Target, a GDSL-type esterase/lipase family protein from Neobacillus: MDQVQTAFSNNLQDISGRIHTLNPYATIIFLELYNPLPPSTQIYPLADKLLPKWNLKIYEVANQYPSSVVVETTKVINGKRLDNLSPDGVHPNSAGYTAISEQMILQLKHQYRKQAV

Starting minibinder, 73 residues: QFAHAAAIRVNFSDDDDDDAAGADPFSIPRKTVERALSGEDDEAYERLKRSLKDLAEEAYTNPGPYKSRILNQ

Predicted starting complex, target first:
Amino acid sequence: MDQVQTAFSNNLQDISGRIHTLNPYATIIFLELYNPLPPSTQIYPLADKLLPKWNLKIYEVANQYPSSVVVETTKVINGKRLDNLSPDGVHPNSAGYTAISEQMILQLKHQYRKQAV
Amino acid sequence: QFAHAAAIRVNFSDDDDDDAAGADPFSIPRKTVERALSGEDDEAYERLKRSLKDLAEEAYTNPGPYKSRILNQ
């Protein structure tokens, strides 16, 4: 588990660093991983326990880039919001992606107001 | 399951009809972003939301293309 999380973190740092090198003024939008499983699913407690650890790595990388934001996907895409999931139970549907886009705007508003002050 | 972490690069350009966005395929015009975020322009808000929805859909549906493209360079 630790080796997989370390590889994930290194991969994300490499991608983010490449983006930053290409354009240091670009805003990097980091998207949370989400757990689409309904709480009644047998493996849900394990997935629910692990997800925050994976997302913490995303926040740690994002903190290295002052102009970046992290979008709280887990608030709108999860097993308690089946109205935002496609029939496959894994991917967001159109309403789910709309909800994600609204979360992206909220985070950009926070970042934009911080810069204006 | 949830191995799809995505970083989306967005460049807020000063020109919404200029070729400056051509140097960065994920550029969104800064003027559009400012009007949308201020709440002064509902049309700009809807344009921004649609652009971000498309970016999110690409990121979560095809995270490999972004990772492979960047890592292979």
């Amino acid at each position: 588990m630790d080796q997989v999380q370390t590889a994930f973190s290194n991969n994300l740092q490499d991608i983010s660093g490449r983006i930053h090198t290409l354009n240091p003024y670009a805003t990097i939008i980091f998207l949370e991983l989400y757990n689409p499983l309904p709480p009644s699913t047998q493996i849900y407690p394990l997935a629910d326990k692990l997800l925050p650890k994976w997302n913490l790595k995303i926040y740690e990388v994002a903190n290295q880039y002052p102009s970046s934001v992290v979008v709280e996907t887990t608030k709108v895409i999860n097993g308690k919001r089946l109205d935002n999931l496609s029939p496959d139970g894994v991917h967001p549907n159109s309403a789910g992606y709309t909800a994600i886009s609204e979360q992206m705007i909220l985070q950009l508003k926070h970042q934009y107001r911080k810069q204006a002050v | 399951q949830f191995a799809h972490a995505a970083a989306i690069r967005v460049n807020f350009s000063d020109d919404d009809d200029d070729d400056a966005a051509g140097a960065d395929p994920f550029s969104i015009p800064r003027k559009t972003v400012e009007r949308a975020l201020s709440g002064e322009d509902d049309e700009a808000y809807e344009r921004l939301k649609r652009s971000l929805k498309d970016l999110a859909e690409e990121a979560y549906t095809n995270p490999g293309p972004y990772k492979s493209r960047i890592l292979n360079q």

The binder's strand paired with target Thr27, Ile29 and Leu31 through backbone hydrogen bonds. Its first two helices covered the target's helical face from Ser94 to Tyr112, and its N-terminal loop reached target Ala47 and Leu51. All structures and effects were computed rather than measured, by comparing predicted interfaces.

## Mutant 1: H4P + A6Q

H4P + A6Q was expected to make little difference and was dropped. Binder Pro4 grazed target Leu33 as histidine had, and Gln6 kept the backbone bond to target Leu31, which requires no particular side chain.

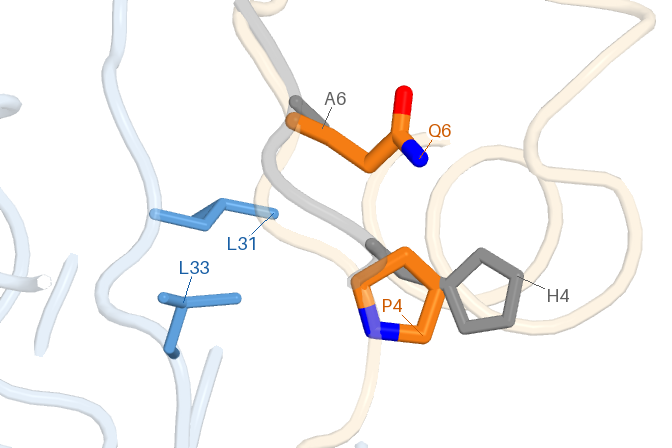
H4P and A6Q, with old side chains gray, new ones orange, and target Leu31 and Leu33 blue. The close-ups each come from a single predicted structure, whose polar contacts are dashed; only those that persist from model to model count as bonds in the text.

## Mutant 2: L48V + L52S + K53Q

L48V + L52S + K53Q, in the second helix, was expected to hurt. The shorter Val48 and Ser52 withdrew from target Ile105, Gln53 bonded to target Thr98 but lost Ser94 and Tyr97, and the binder shifted. Reduced hydrophobic cover probably contributed.

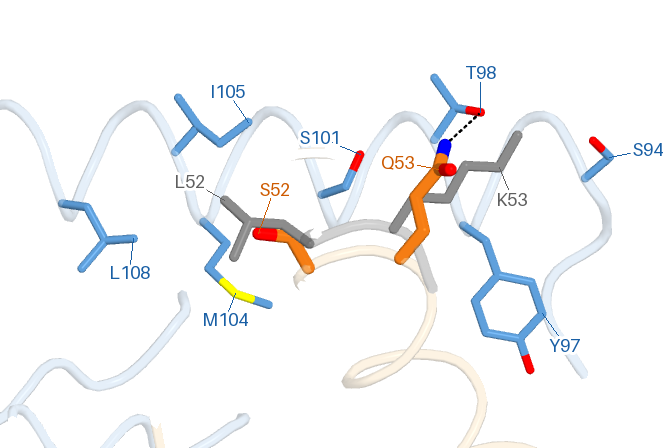
L52S and K53Q beside target Ser94, Thr98, Met104 and Ile105.

## Mutant 3: L37I + L52R

L37I + L52R was expected to hurt severely. The binder could not be placed reliably, leaving its new contacts unknown. Its Leu52 had rested against target Met104 and Ile105, plausibly a poor setting for charged arginine, though L37I may also have mattered.

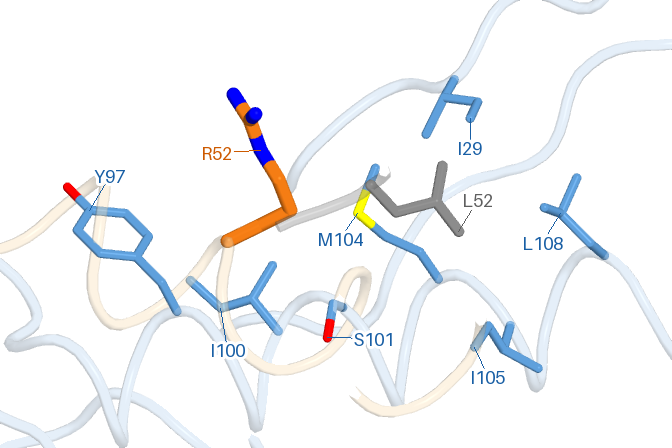
L52R overlaid on the earlier pose, near target Ile29, Met104 and Ile105.

## Mutant 4: A6Q + S38R

A6Q + S38R was expected to help and became the best design so far. Binder Gln6 retained the backbone bond to target Leu31, while position 38, in the first helix, had no consistent partner before or after. The contacts did not explain the gain.

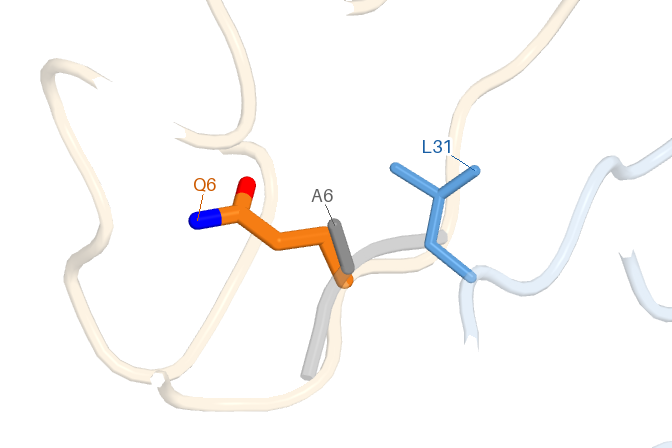
A6Q beside target Leu31.

## Mutant 5: F2Y + L37F + L71K

Together, F2Y + L37F + L71K were expected to hurt. Binder Phe2 had nestled against target Ala47, Leu51 and Trp54; tyrosine left this nonpolar patch, perhaps because its hydroxyl was costly to bury. Binder Phe37 added target Ile105, and position 71 stayed unengaged.

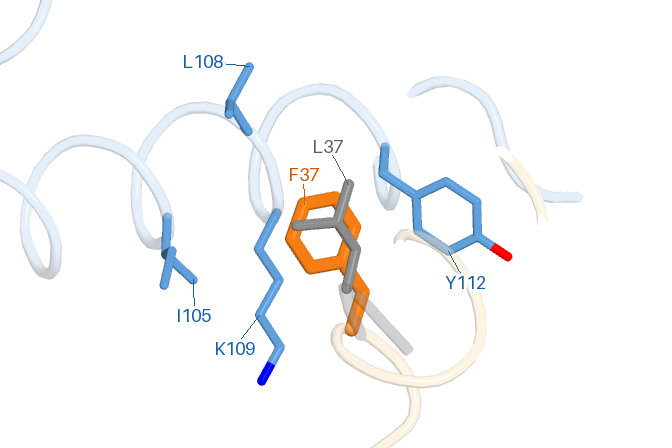
L37F among target Ile105, Leu108, Lys109 and Tyr112.

## Mutant 6: A7L + P65R + S68R

A7L + P65R + S68R was expected to help, and all three were kept. On the binder strand, Ala7 had reached only target Phe30; leucine also met Leu12, Ile15, Ser16, Ile19 and Ile28. Filling this largely hydrophobic pocket was the likeliest benefit, although the third-helix arginines, without lasting target contacts, could have acted indirectly.

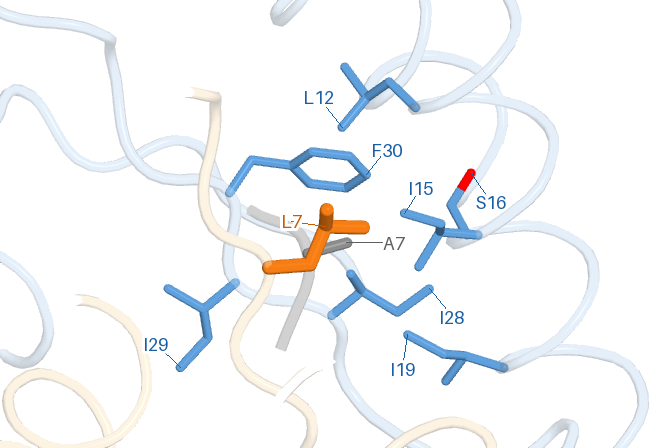
A7L among target Leu12, Ile15, Ile19, Ile28 and Phe30.

## Mutant 7: L7A + V10L + T61S

Compared with the best design so far, L7A + V10L + T61S was expected to hurt. Binder Ala7 vacated the pocket, Leu10 lost the backbone bond to target Thr27, and Ser61 gave up a glancing contact with target Tyr97. Both strand changes probably contributed.

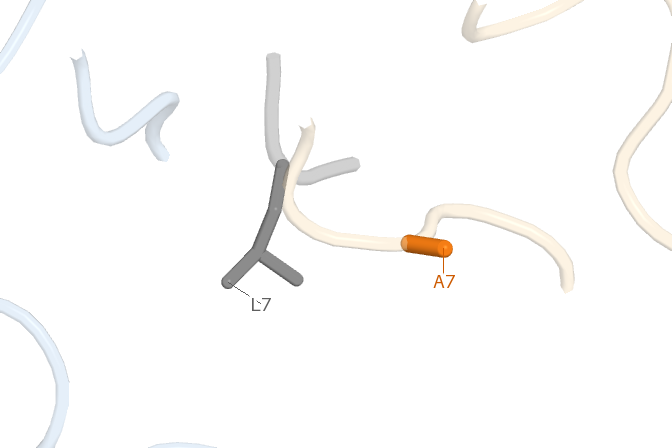
L7A, with the old binder overlaid on the new pose and no target residue near enough to draw.

## Mutant 8: I8E + L52H

I8E + L52H was expected to hurt greatly. Binder Glu8 stayed paired with target Ile29 but lost Leu31 and Met104, and binder His52 lost target Ile105. Both put polar groups against hydrophobic surface, where shedding water would likely go unrewarded.

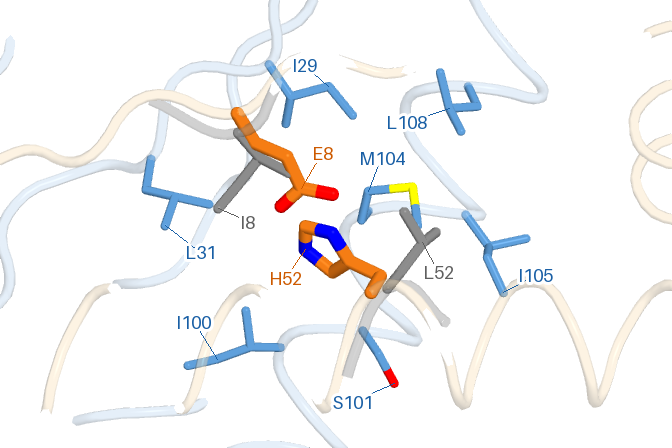
I8E and L52H near target Ile29, Leu31, Met104 and Ile105.

## Mutant 9: I8A + F12L

The strand mutations I8A + F12L were expected to hurt. Binder Ala8 no longer reached target Leu31 or Met104, and Leu12 lost the ring's contacts with target Thr27 and Leu108. New hydrogen bonds from binder Tyr60 apparently did not offset the missing bulk.

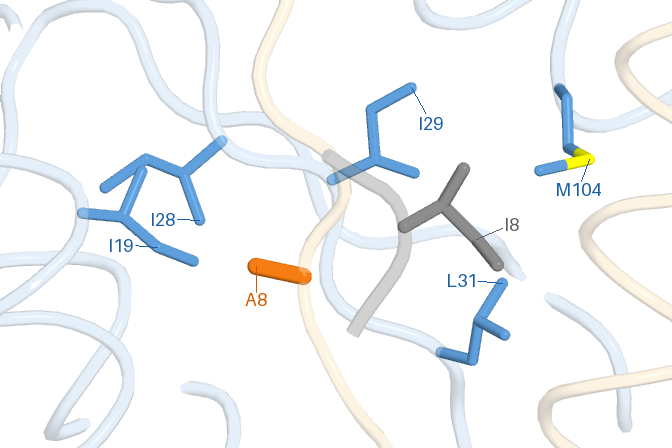
I8A near target Ile29, Leu31 and Met104.

## Mutant 10: I8V + T61L

I8V + T61L was also expected to hurt. One carbon smaller, binder Val8 held target Ile29 and Met104 but lost Leu31, while binder Leu61 only skimmed target His91 and Tyr97. This suggested a close fit for isoleucine, though neither mutation was tested alone.

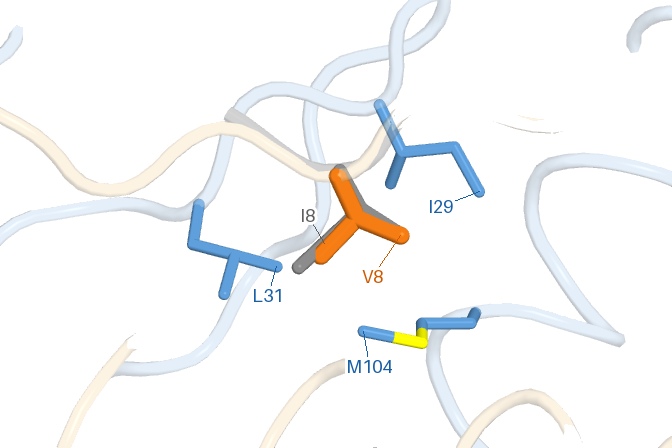
I8V beside target Ile29, Leu31 and Met104.

## Mutant 11: V10S + L52S + K53S

Introducing serines through V10S + L52S + K53S was expected to hurt. Binder Ser10 preserved strand pairing, but Ser52 lost target Ile105, and Ser53 lacked lysine's hydrogen bonds to target Ser94 and Thr98. The shortened helix side chains seemed the likelier cause.

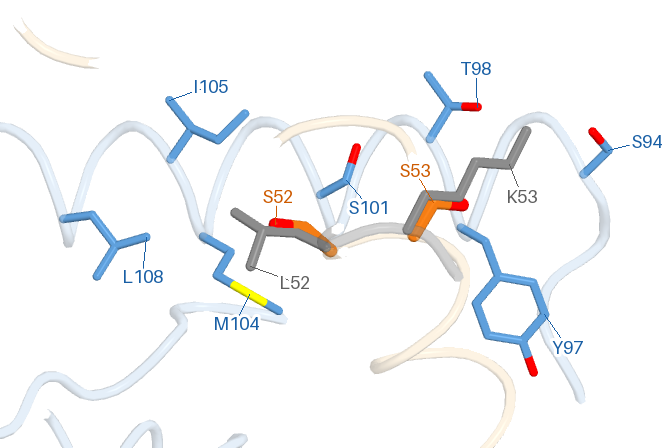
L52S and K53S facing target Ser94, Tyr97, Thr98 and Ile105.

## Mutant 12: L37Y + Y45V

L37Y + Y45V was expected to hurt substantially. Binder Tyr37 kept leucine's partners, but Val45 scarcely reached target Ile105. Binder Arg38, which by now hydrogen-bonded to target Tyr112 in the best design so far, lost that contact, possibly disturbed by its bulkier neighbor.

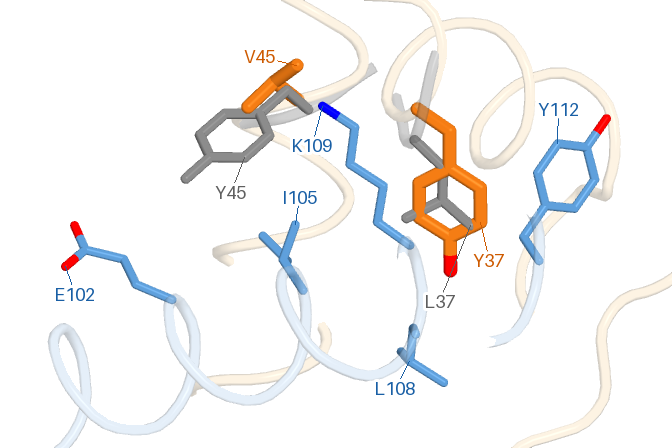
L37Y and Y45V near target Ile105, Leu108, Lys109 and Tyr112.

## Mutant 13: I8A + E57G

The pair I8A + E57G was expected to hurt badly. Binder Ala8 again lost target Leu31 and Met104, and Gly57 retained little contact with target Tyr97. Glycine may also have destabilized the second helix, which could explain a larger penalty than in mutant 9.

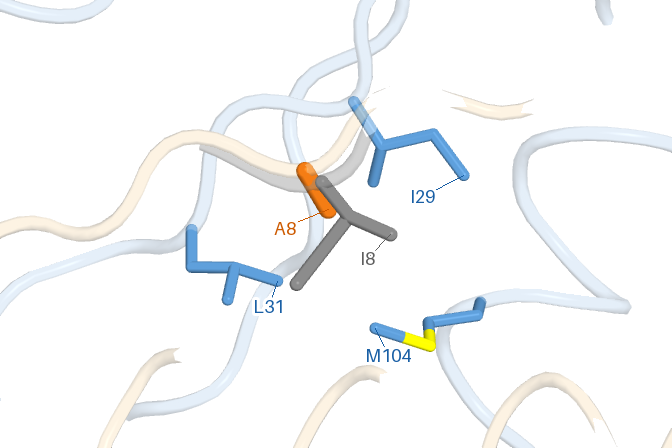
I8A facing target Ile29, Leu31 and Met104.

## Mutant 14: F12S + E57K + L71K

F12S + E57K + L71K was expected to hurt. Binder Ser12 traded packing against target Thr27 and Leu108 for a hydrogen bond to the target's Tyr25 backbone. Binder Lys57 and Lys71 still met target Tyr97 and Arg18, respectively. Losing the ring was a plausible cause, as was placing positive charge beside that arginine.

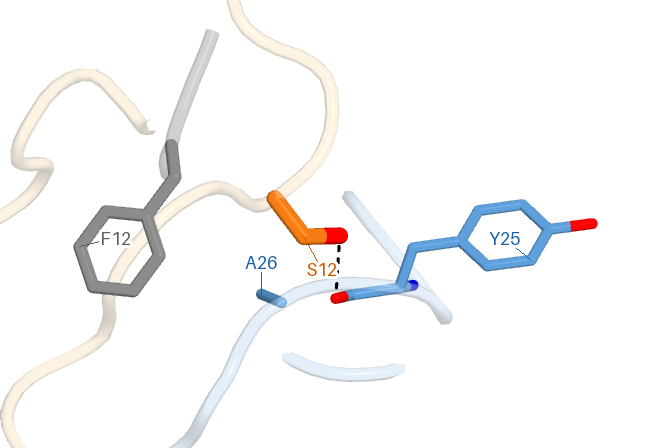
F12S near target Tyr25 and Ala26, with the old binder overlaid on the new pose.

## Mutant 15: A3F + H4G

In the N-terminal loop, A3F + H4G was expected to help and was carried forward. Where binder Ala3 had only brushed target Leu33, Phe3 formed a backbone bond with target Tyr34 and lay against Tyr34, Pro36 and Val90. Binder Phe2 and Ala5 also settled onto target Leu33. Glycine's flexibility may have let the loop seat its new ring.

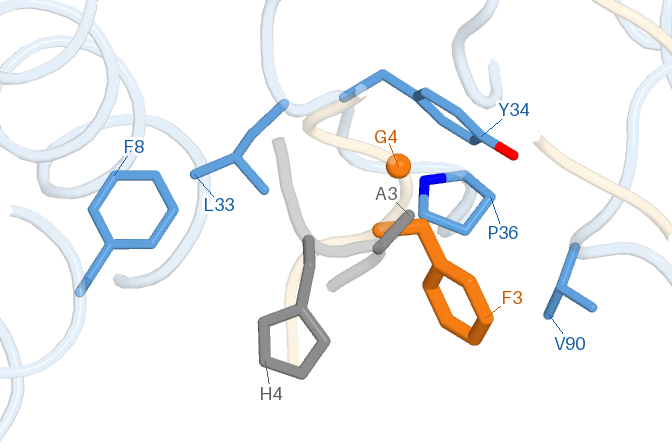
A3F and H4G near target Leu33, Tyr34, Pro36 and Val90.

## Mutant 16: F3A + G22E + K67I

F3A + G22E + K67I was expected to hurt. Binder Ala3 kept the backbone bond to target Tyr34 but lost Pro36 and Val90. Binder Glu22 had no stable partner, and Ile67 met target Ile15 as lysine had. This suggested, without isolating it, that the ring mattered beyond the backbone bond.

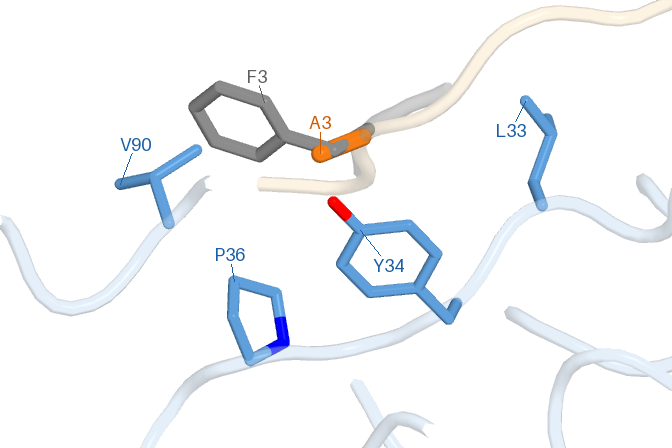
F3A beside target Tyr34, Pro36 and Val90.

## Final design

The best design overall was mutant 15, carrying A3F + H4G + A6Q + A7L + S38R + P65R + S68R, together expected to help greatly relative to the start.

Final sequence: QFFGAQLIRVNFSDDDDDDAAGADPFSIPRKTVERALRGEDDEAYERLKRSLKDLAEEAYTNPGRYKRRILNQ

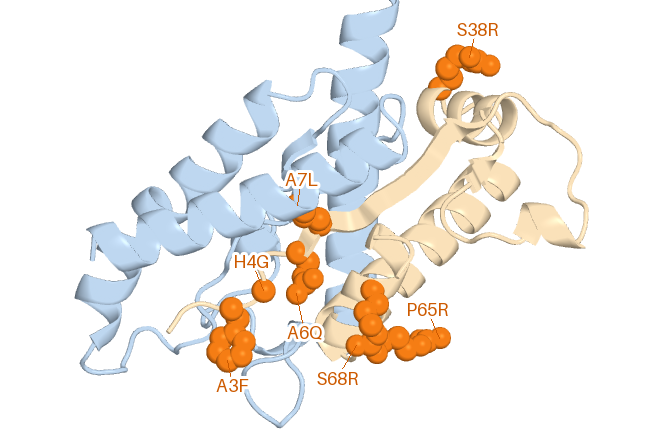
The final complex, with the target pale blue, the binder pale orange and mutated side chains as orange spheres.

The predictions favored a binder strand paired with target Thr27 to Leu31 and bearing large hydrophobic side chains: leucine at 7 for the pocket by target Phe30, isoleucine at 8 for target Leu31 and Met104, and phenylalanine at 12 for target Leu108. In the loop, they favored phenylalanines at 2 and 3, alongside Gly4.

On the helices, the favored designs kept binder Leu37, Tyr45, Leu48 and Leu52 over the target's Met104 to Tyr112 stretch, and the long Lys53 bonded to target Ser94 and Thr98. Binder Tyr60 packed broadly but was never varied. Although mutations always came in groups, the predictions argued against shrinking these anchors, putting polar or charged groups at 2, 8, 12 or 52, and placing glycine in the second helix.